The target is a phage gp6-like head-tail connector protein from Bacillales.

Target sequence: MKPEEVPVEMLEDFKARMRIFHKTEDKNLRRLLSSSYAAVQSTCGKFDIKNNIEGEELVFERARYAYYDSVEFFEPNFVRRLHAFGMSLVVLEDETV

Starting nanobody sequence: QVQLVESGGGSVQAGGSLRLSCVASGDTFSILIVGWFRQAPGKEREGVAALFTDDDSTYYADSVKGRFTVSLDNAKNTVYLQMNSLKPEDTALYYCAAFLKDTLVMAGQEAFAYWGQGTQVTVSA

In silico complex, binder last:
Amino acid sequence: MKPEEVPVEMLEDFKARMRIFHKTEDKNLRRLLSSSYAAVQSTCGKFDIKNNIEGEELVFERARYAYYDSVEFFEPNFVRRLHAFGMSLVVLEDETV
Amino acid sequence: QVQLVESGGGSVQAGGSLRLSCVASGDTFSILIVGWFRQAPGKEREGVAALFTDDDSTYYADSVKGRFTVSLDNAKNTVYLQMNSLKPEDTALYYCAAFLKDTLVMAGQEAFAYWGQGTQVTVSA
């Protein structure tokens, strides 16, 4: 998913989570969401973000860590949730993206 | 190094029950997840159930929820798959596999480092 392909509702949900009420960072936020979605899929397996609440939560958390220049702490802090999410995808036979 | 040996397979009529065993040996403290997988003839291998060894949390494929139960006996280093209300569609070669604690990436079945030889389950109509 390219940054410009990030759905407006996904960007707005992330902005609400971050308490960001302006549009001046929207391009950067789309980039962080796009890279975070790719990273979570690389770790856990491919998934459709619109159909996966835990997957979206993990993407938002990684994007939040990246926003505060702390992305190196995301995986250590979330390793158990990443493994649990990855396992959930394995028992659903890793559906195509 | 980890070794896994499945047992308990066999033939049963639809509606019946079987309990599979997966006995682990070697460096068993390195195992984080024990997964059960199955492969029917002409189909791709699929995940069935899994157990996390640190808190006993479990995961199930939708096709087996409510019918299959996975459990752990730490004293015997054995994971069980209790299969109830069996259907002909459950006929497959069943494998257990181990995912290690130091593995970061879990993108599919290939992330499981060790696999058993498989045990056959056949469910007749």

All structures and binding changes described here are computed predictions, not measurements.

The first variant is D55→Y, in the binder's CDR2, where the aspartate forms a salt bridge with target R80. The mutation severely compromises predicted affinity, and the model can no longer place the binder with confidence. Tyrosine is neutral and much larger, so the lost charge pair is a likely cause, though bulk may contribute. The starting sequence remains the working design.

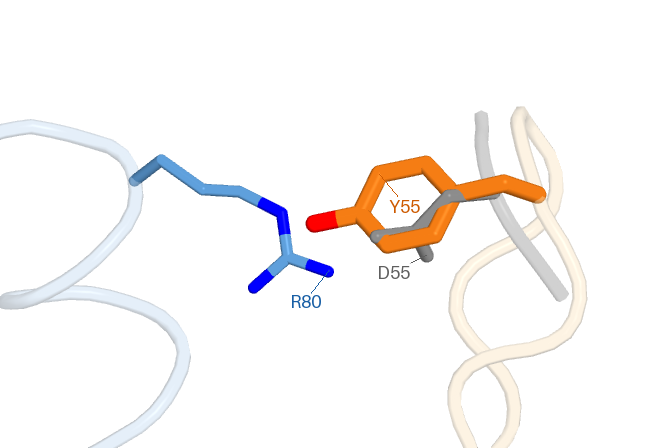
D55→Y overlaid on the earlier design's pose near target R80, with the old side chain gray, the new one orange and target residues blue. Here and below, any dashes link polar atoms that lie close in one sampled model; only those that persist from model to model count as bonds in the text.

Y59→F removes the hydroxyl from a CDR2 tyrosine lying against target A84, M87 and S88. Next to the working design, this variant is predicted to bind far worse, with no reliable docking. The tyrosine shows no hydrogen bond to the target, so its contacts don't explain so large an effect.

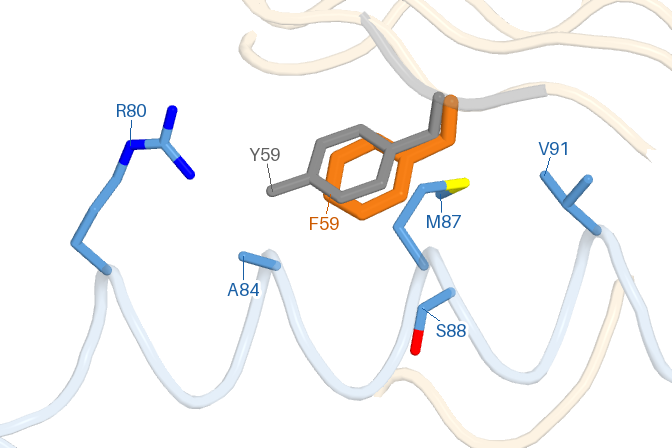
Y59→F with target R80, A84, M87, S88 and V91.

S57→Y replaces a small CDR2 residue that hydrogen-bonds to target R80. The model says this greatly weakens the interface, leaving the binder's position uncertain. In this sequence, the ring may cost the hydrogen bond without finding a contact to replace it.

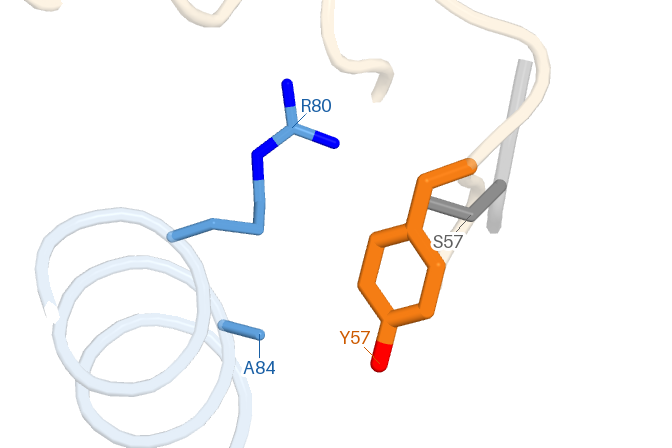
S57→Y beside target R80 and A84.

In CDR3, L104→F enlarges a leucine that only grazes target T43, E75 and H83. With this mutation, the complex is expected to form about as readily as before. The phenylalanine rests against target T43, E75, V79 and L82 and makes a backbone hydrogen bond to H83, while binder L32 loses its contact with that histidine. The added packing apparently brings no net benefit, and the mutation is not kept.

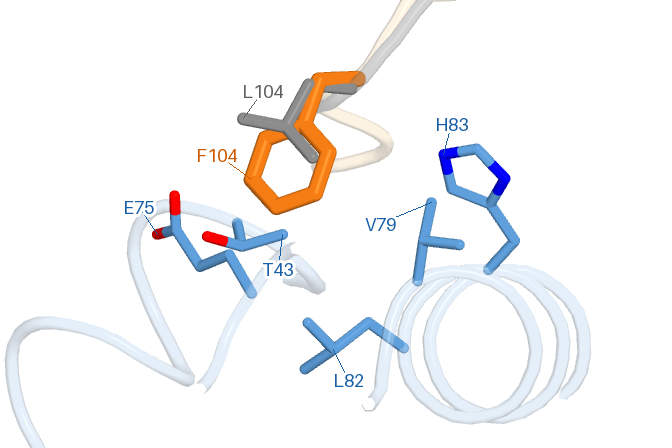
L104→F among target T43, E75, V79, L82 and H83.

L32→T + Y59→L + M106→L changes all three CDRs. L32 in CDR1 touches target H83, and Y59 covers target A84, M87 and S88. M106 in CDR3 lies over target G86 and M87, with its backbone hydrogen-bonded to that of target T43. Of the working design and this variant, the better predicted binder is the variant, which becomes the new working design.

T32 has no steady contact with the target, and L59 keeps target M87 and S88 but gives up A84. L106 retains the methionine's contacts and also reaches target H83. A branched, less flexible leucine may fit this helical surface more snugly, but the mutations arrive together and none can be credited alone.

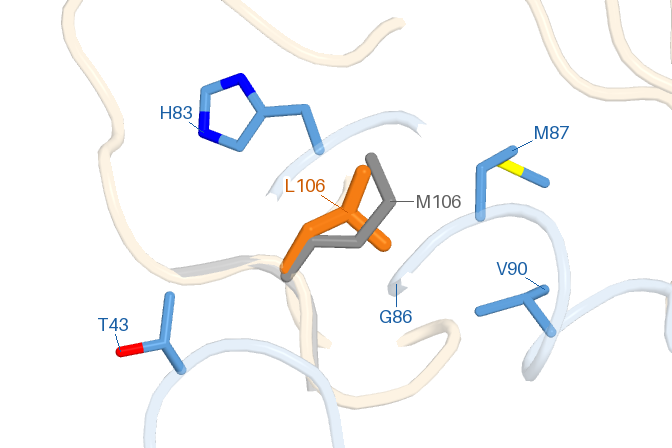
M106→L with target T43, H83, G86, M87 and V90.

F112→Y adds a hydroxyl to a CDR3 ring that leans on target M87. Introduced into the binder, it gives a predicted affinity that is badly compromised, and no dependable complex emerges. Several nonpolar binder side chains gather around that methionine, so there may be neither room nor a hydrogen-bonding partner for the hydroxyl.

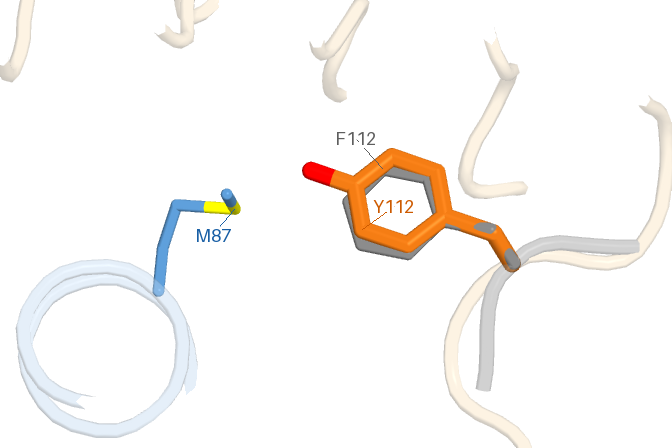
F112→Y overlaid on the earlier design's pose beside target M87.

G108→V puts a branched side chain on a CDR3 glycine that just brushes target V90. The mutation sharply reduces predicted affinity, and the binding geometry becomes uncertain. So faint a contact says little about why. Glycine may permit a turn or a close approach that valine cannot.

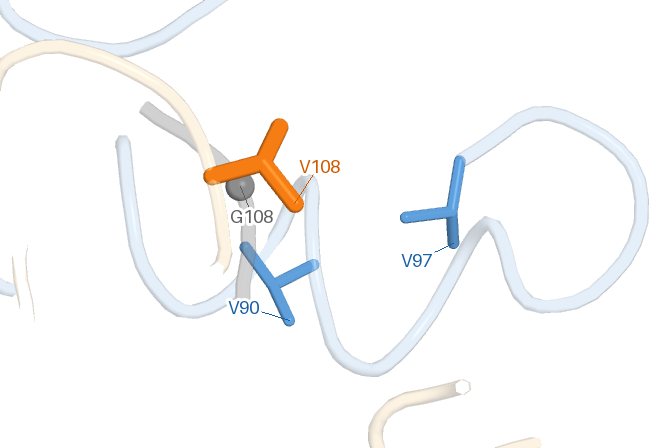
G108→V with target V90 and V97.

F52→Y alters the CDR2 ring that spans target R80, H83, A84 and M87. Compared with the working design, the variant is modelled as binding far worse and has no convincing placement. The phenylalanine sits across about two turns of a target helix, where an added hydroxyl could clash or be buried without a partner.

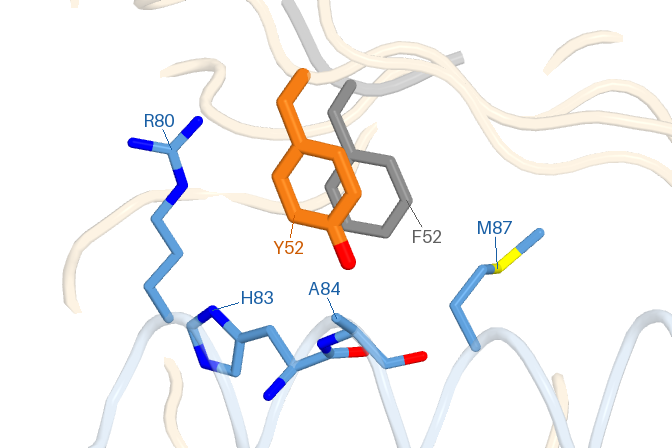
F52→Y against target R80, H83, A84 and M87.

Next is I33→R + L59→I + L104→I. I33 in CDR1 touches target M87, and L59 touches target M87 and S88. In the working design, L104 now meets target E75 and makes a backbone hydrogen bond to target H83. The model finds a much weaker interface and cannot settle on an arrangement. A charged arginine beside the target methionine is one suspect, but both isoleucines also move branching closer to the backbone, and the effects can't be separated.

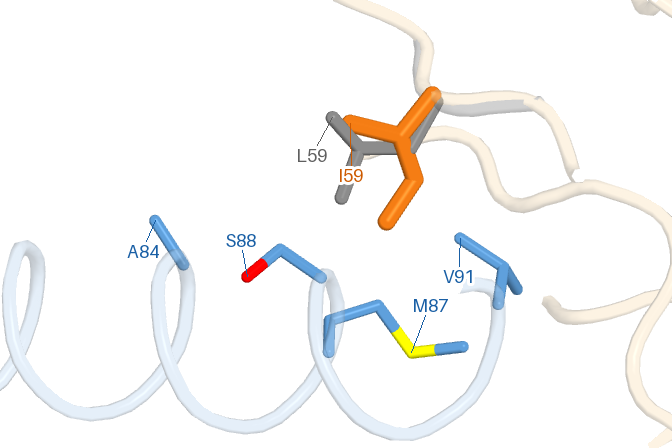
L59→I overlaid on the earlier design's pose with target A84, M87, S88 and V91.

L59→Y + L104→K + L106→M restores two starting residues and puts lysine in place of the leucine beside target E75. The outgoing L59 contacts target M87 and S88, and L106 contacts target T43, H83, G86 and M87. The complex is predicted to form far less readily. Lysine could in principle pair with the glutamate, but there is no trustworthy structure to show it, and the reversions may themselves undo the earlier gain.

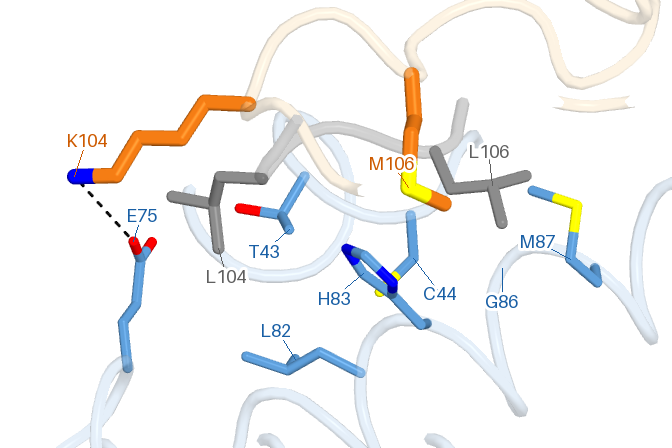
L106→M and L104→K with target T43, C44, E75, L82, H83, G86 and M87.

L106→F on its own enlarges the leucine seated over target H83, G86 and M87. Between this variant and the working design, the prediction favors the working design by a wide margin.

The phenylalanine keeps the backbone bond to target T43 and touches G86, M87 and V90, but leaves H83. Its binder neighbors suffer too: L104 loses target E75 and its hydrogen bond to H83, and V105 loses target T43. The ring seems too large for the site and probably levers the adjoining stretch of CDR3 away.

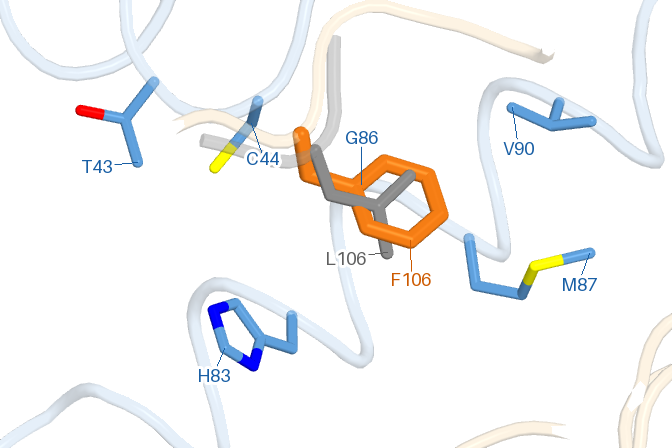
L106→F with target T43, C44, H83, G86, M87 and V90.

L59→Y + F99→L + L106→M again reverts the two leucines touching target M87, this time also replacing a CDR3 phenylalanine that rests on target H83. Together they give a much lower computed affinity and no well-defined complex. Leucine may be a poor substitute for an aromatic ring against histidine, but the accompanying reversions prevent a firm assignment.

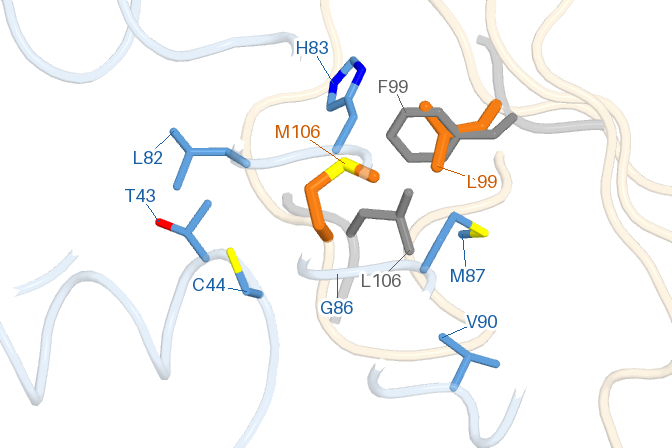
L106→M and F99→L with target T43, C44, L82, H83, G86, M87 and V90.

F112→N exchanges the ring on target M87 for a short polar amide. The mutation cuts predicted affinity steeply, leaving the docking unresolved. Asparagine offers little nonpolar surface and is costly to take out of water, which probably makes it a poor neighbor for methionine.

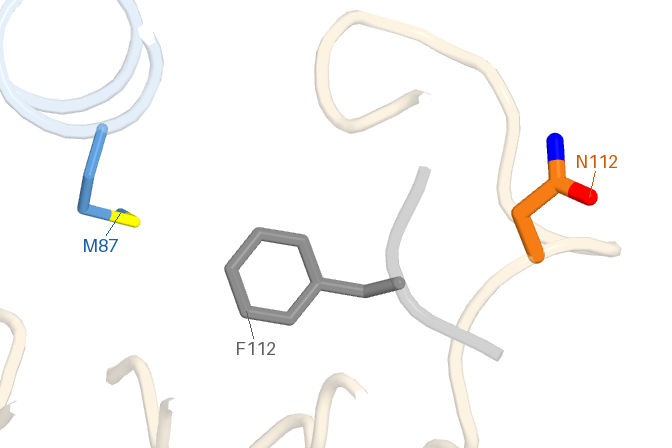
F112→N overlaid on the earlier design's pose beside target M87.

F99→L + L106→G + G108→K falls entirely within CDR3. It changes the ring on target H83, the leucine over target H83, G86 and M87, and the glycine skimming target V90. Set against the working design, the variant is expected to bind far worse, and its contacts can't be read reliably. Lost packing at binder positions 99 and 106, a looser loop and crowding at 108 could each contribute.

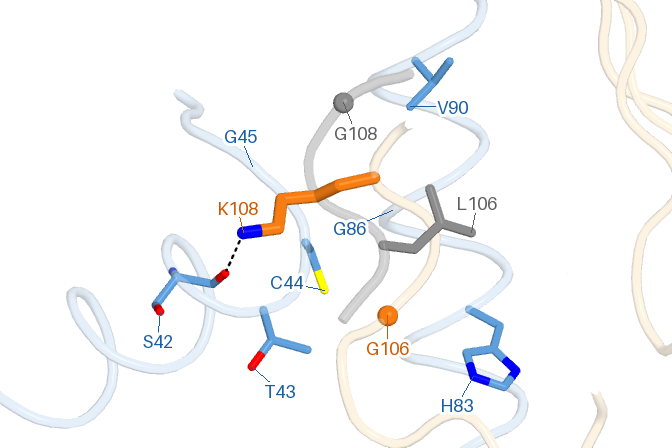
L106→G and G108→K with target S42, T43, C44, G45, H83, G86 and V90.

F112→M offers target M87 a flexible nonpolar chain in place of the ring. According to the model, this greatly weakens the interface, and no clear binding mode remains. With tyrosine and asparagine also faring badly, the position seems to need phenylalanine's shape as well as its nonpolar character.

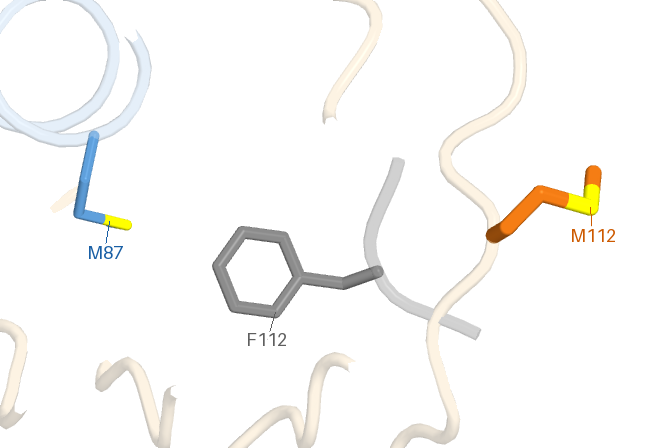
F112→M overlaid on the earlier design's pose beside target M87.

S57→Y comes up again, now in a binder carrying T32, L59 and L106, where the serine still hydrogen-bonds to target R80. With the mutation, the complex is predicted to form more readily, and this variant becomes the working design.

Y57 lies against target R80, while binder D54 loses its salt bridge to that arginine and D55 keeps its own. An aromatic face suits arginine's long chain and flat charged group, which may outweigh the lost polar contacts. The same mutation is strongly disfavored in the starting sequence, so its effect depends on the intervening changes. Perhaps the smaller residue at nearby binder position 59 makes room, though no variant isolates that.

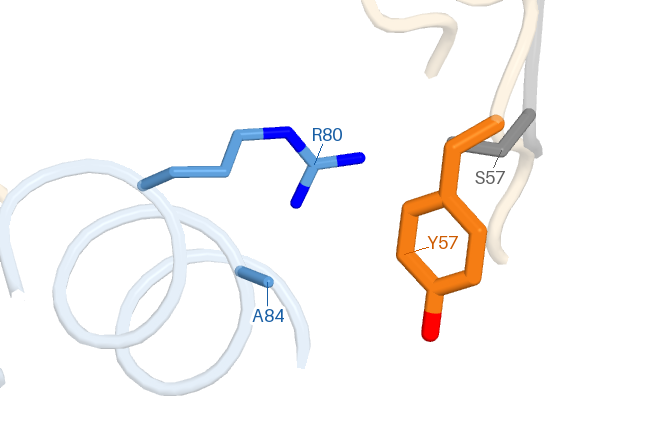
S57→Y with target R80 and A84.

L59→G strips away the side chain that contacts target M87 and S88. Of the two designs, the working design is by far the better predicted binder, and the variant has no secure placement. Glycine probably leaves the methionine partly uncovered and may also loosen the strand next to binder Y57.

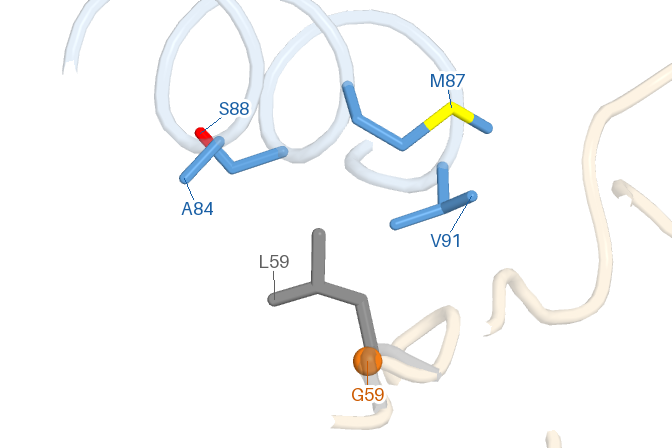
L59→G overlaid on the earlier design's pose with target A84, M87, S88 and V91.

Y57→V + L104→T + L106→Q removes the ring on target R80 and makes two CDR3 leucines polar. L104 at this point touches target T43 and E75, L106 covers target H83, G86 and M87, and both make backbone hydrogen bonds to the target. Introduced together, the mutations give a greatly reduced predicted affinity and no credible docking. All three could erode packing, but their shares are unknown, and none is kept.

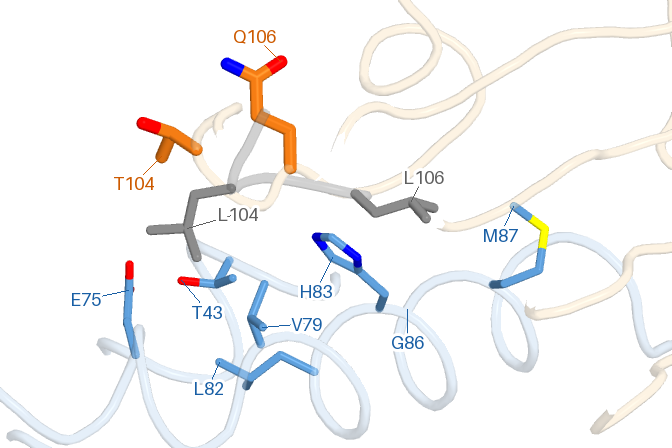
L106→Q and L104→T with target T43, E75, V79, L82, H83, G86 and M87.

The best design overall carries L32→T + S57→Y + Y59→L + M106→L. It is predicted to bind far better than the starting nanobody, with moderate confidence in the modelled interface.

Final sequence: QVQLVESGGGSVQAGGSLRLSCVASGDTFSITIVGWFRQAPGKEREGVAALFTDDDYTLYADSVKGRFTVSLDNAKNTVYLQMNSLKPEDTALYYCAAFLKDTLVLAGQEAFAYWGQGTQVTVSA

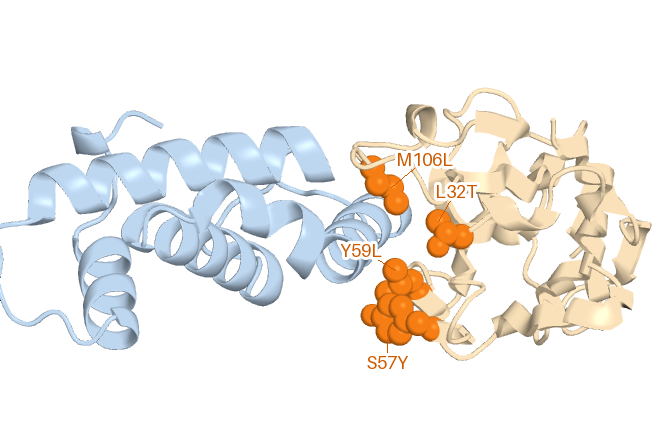
The final complex, with the target pale blue, the binder pale orange and the side chains that differ from the start as orange spheres.

The predictions favor a binder that covers the target's helical face from R80 to V90 with closely fitted, mostly nonpolar side chains. Target M87 is the center, surrounded by binder I33, A50, F52, L59, L106 and F112, while F99 meets target H83 and framework F37 meets target V90. Phenylalanine is preferred at binder positions 52 and 112. Leucine suits 59 and 106, although their benefit is seen only together and alongside T32.

At target R80, the favored pairing is an aspartate at binder position 55 and a tyrosine at 57, the latter only with the other retained mutations present. CDR3 does best in the model when binder residues 103 to 107 lie along target T43, C44, E75 and H83, held by backbone hydrogen bonds to T43 and H83, with glycine kept at binder position 108.

The changes to avoid in the binder are added hydroxyls at 52 or 112, loss of the ring at 112, tyrosine in place of the charge at 55, loss of the side chain at 59, and extra bulk at 106 or 108. Charged or polar replacements at 33, 104 and 106 also look unfavorable, though that evidence comes only from combined mutations.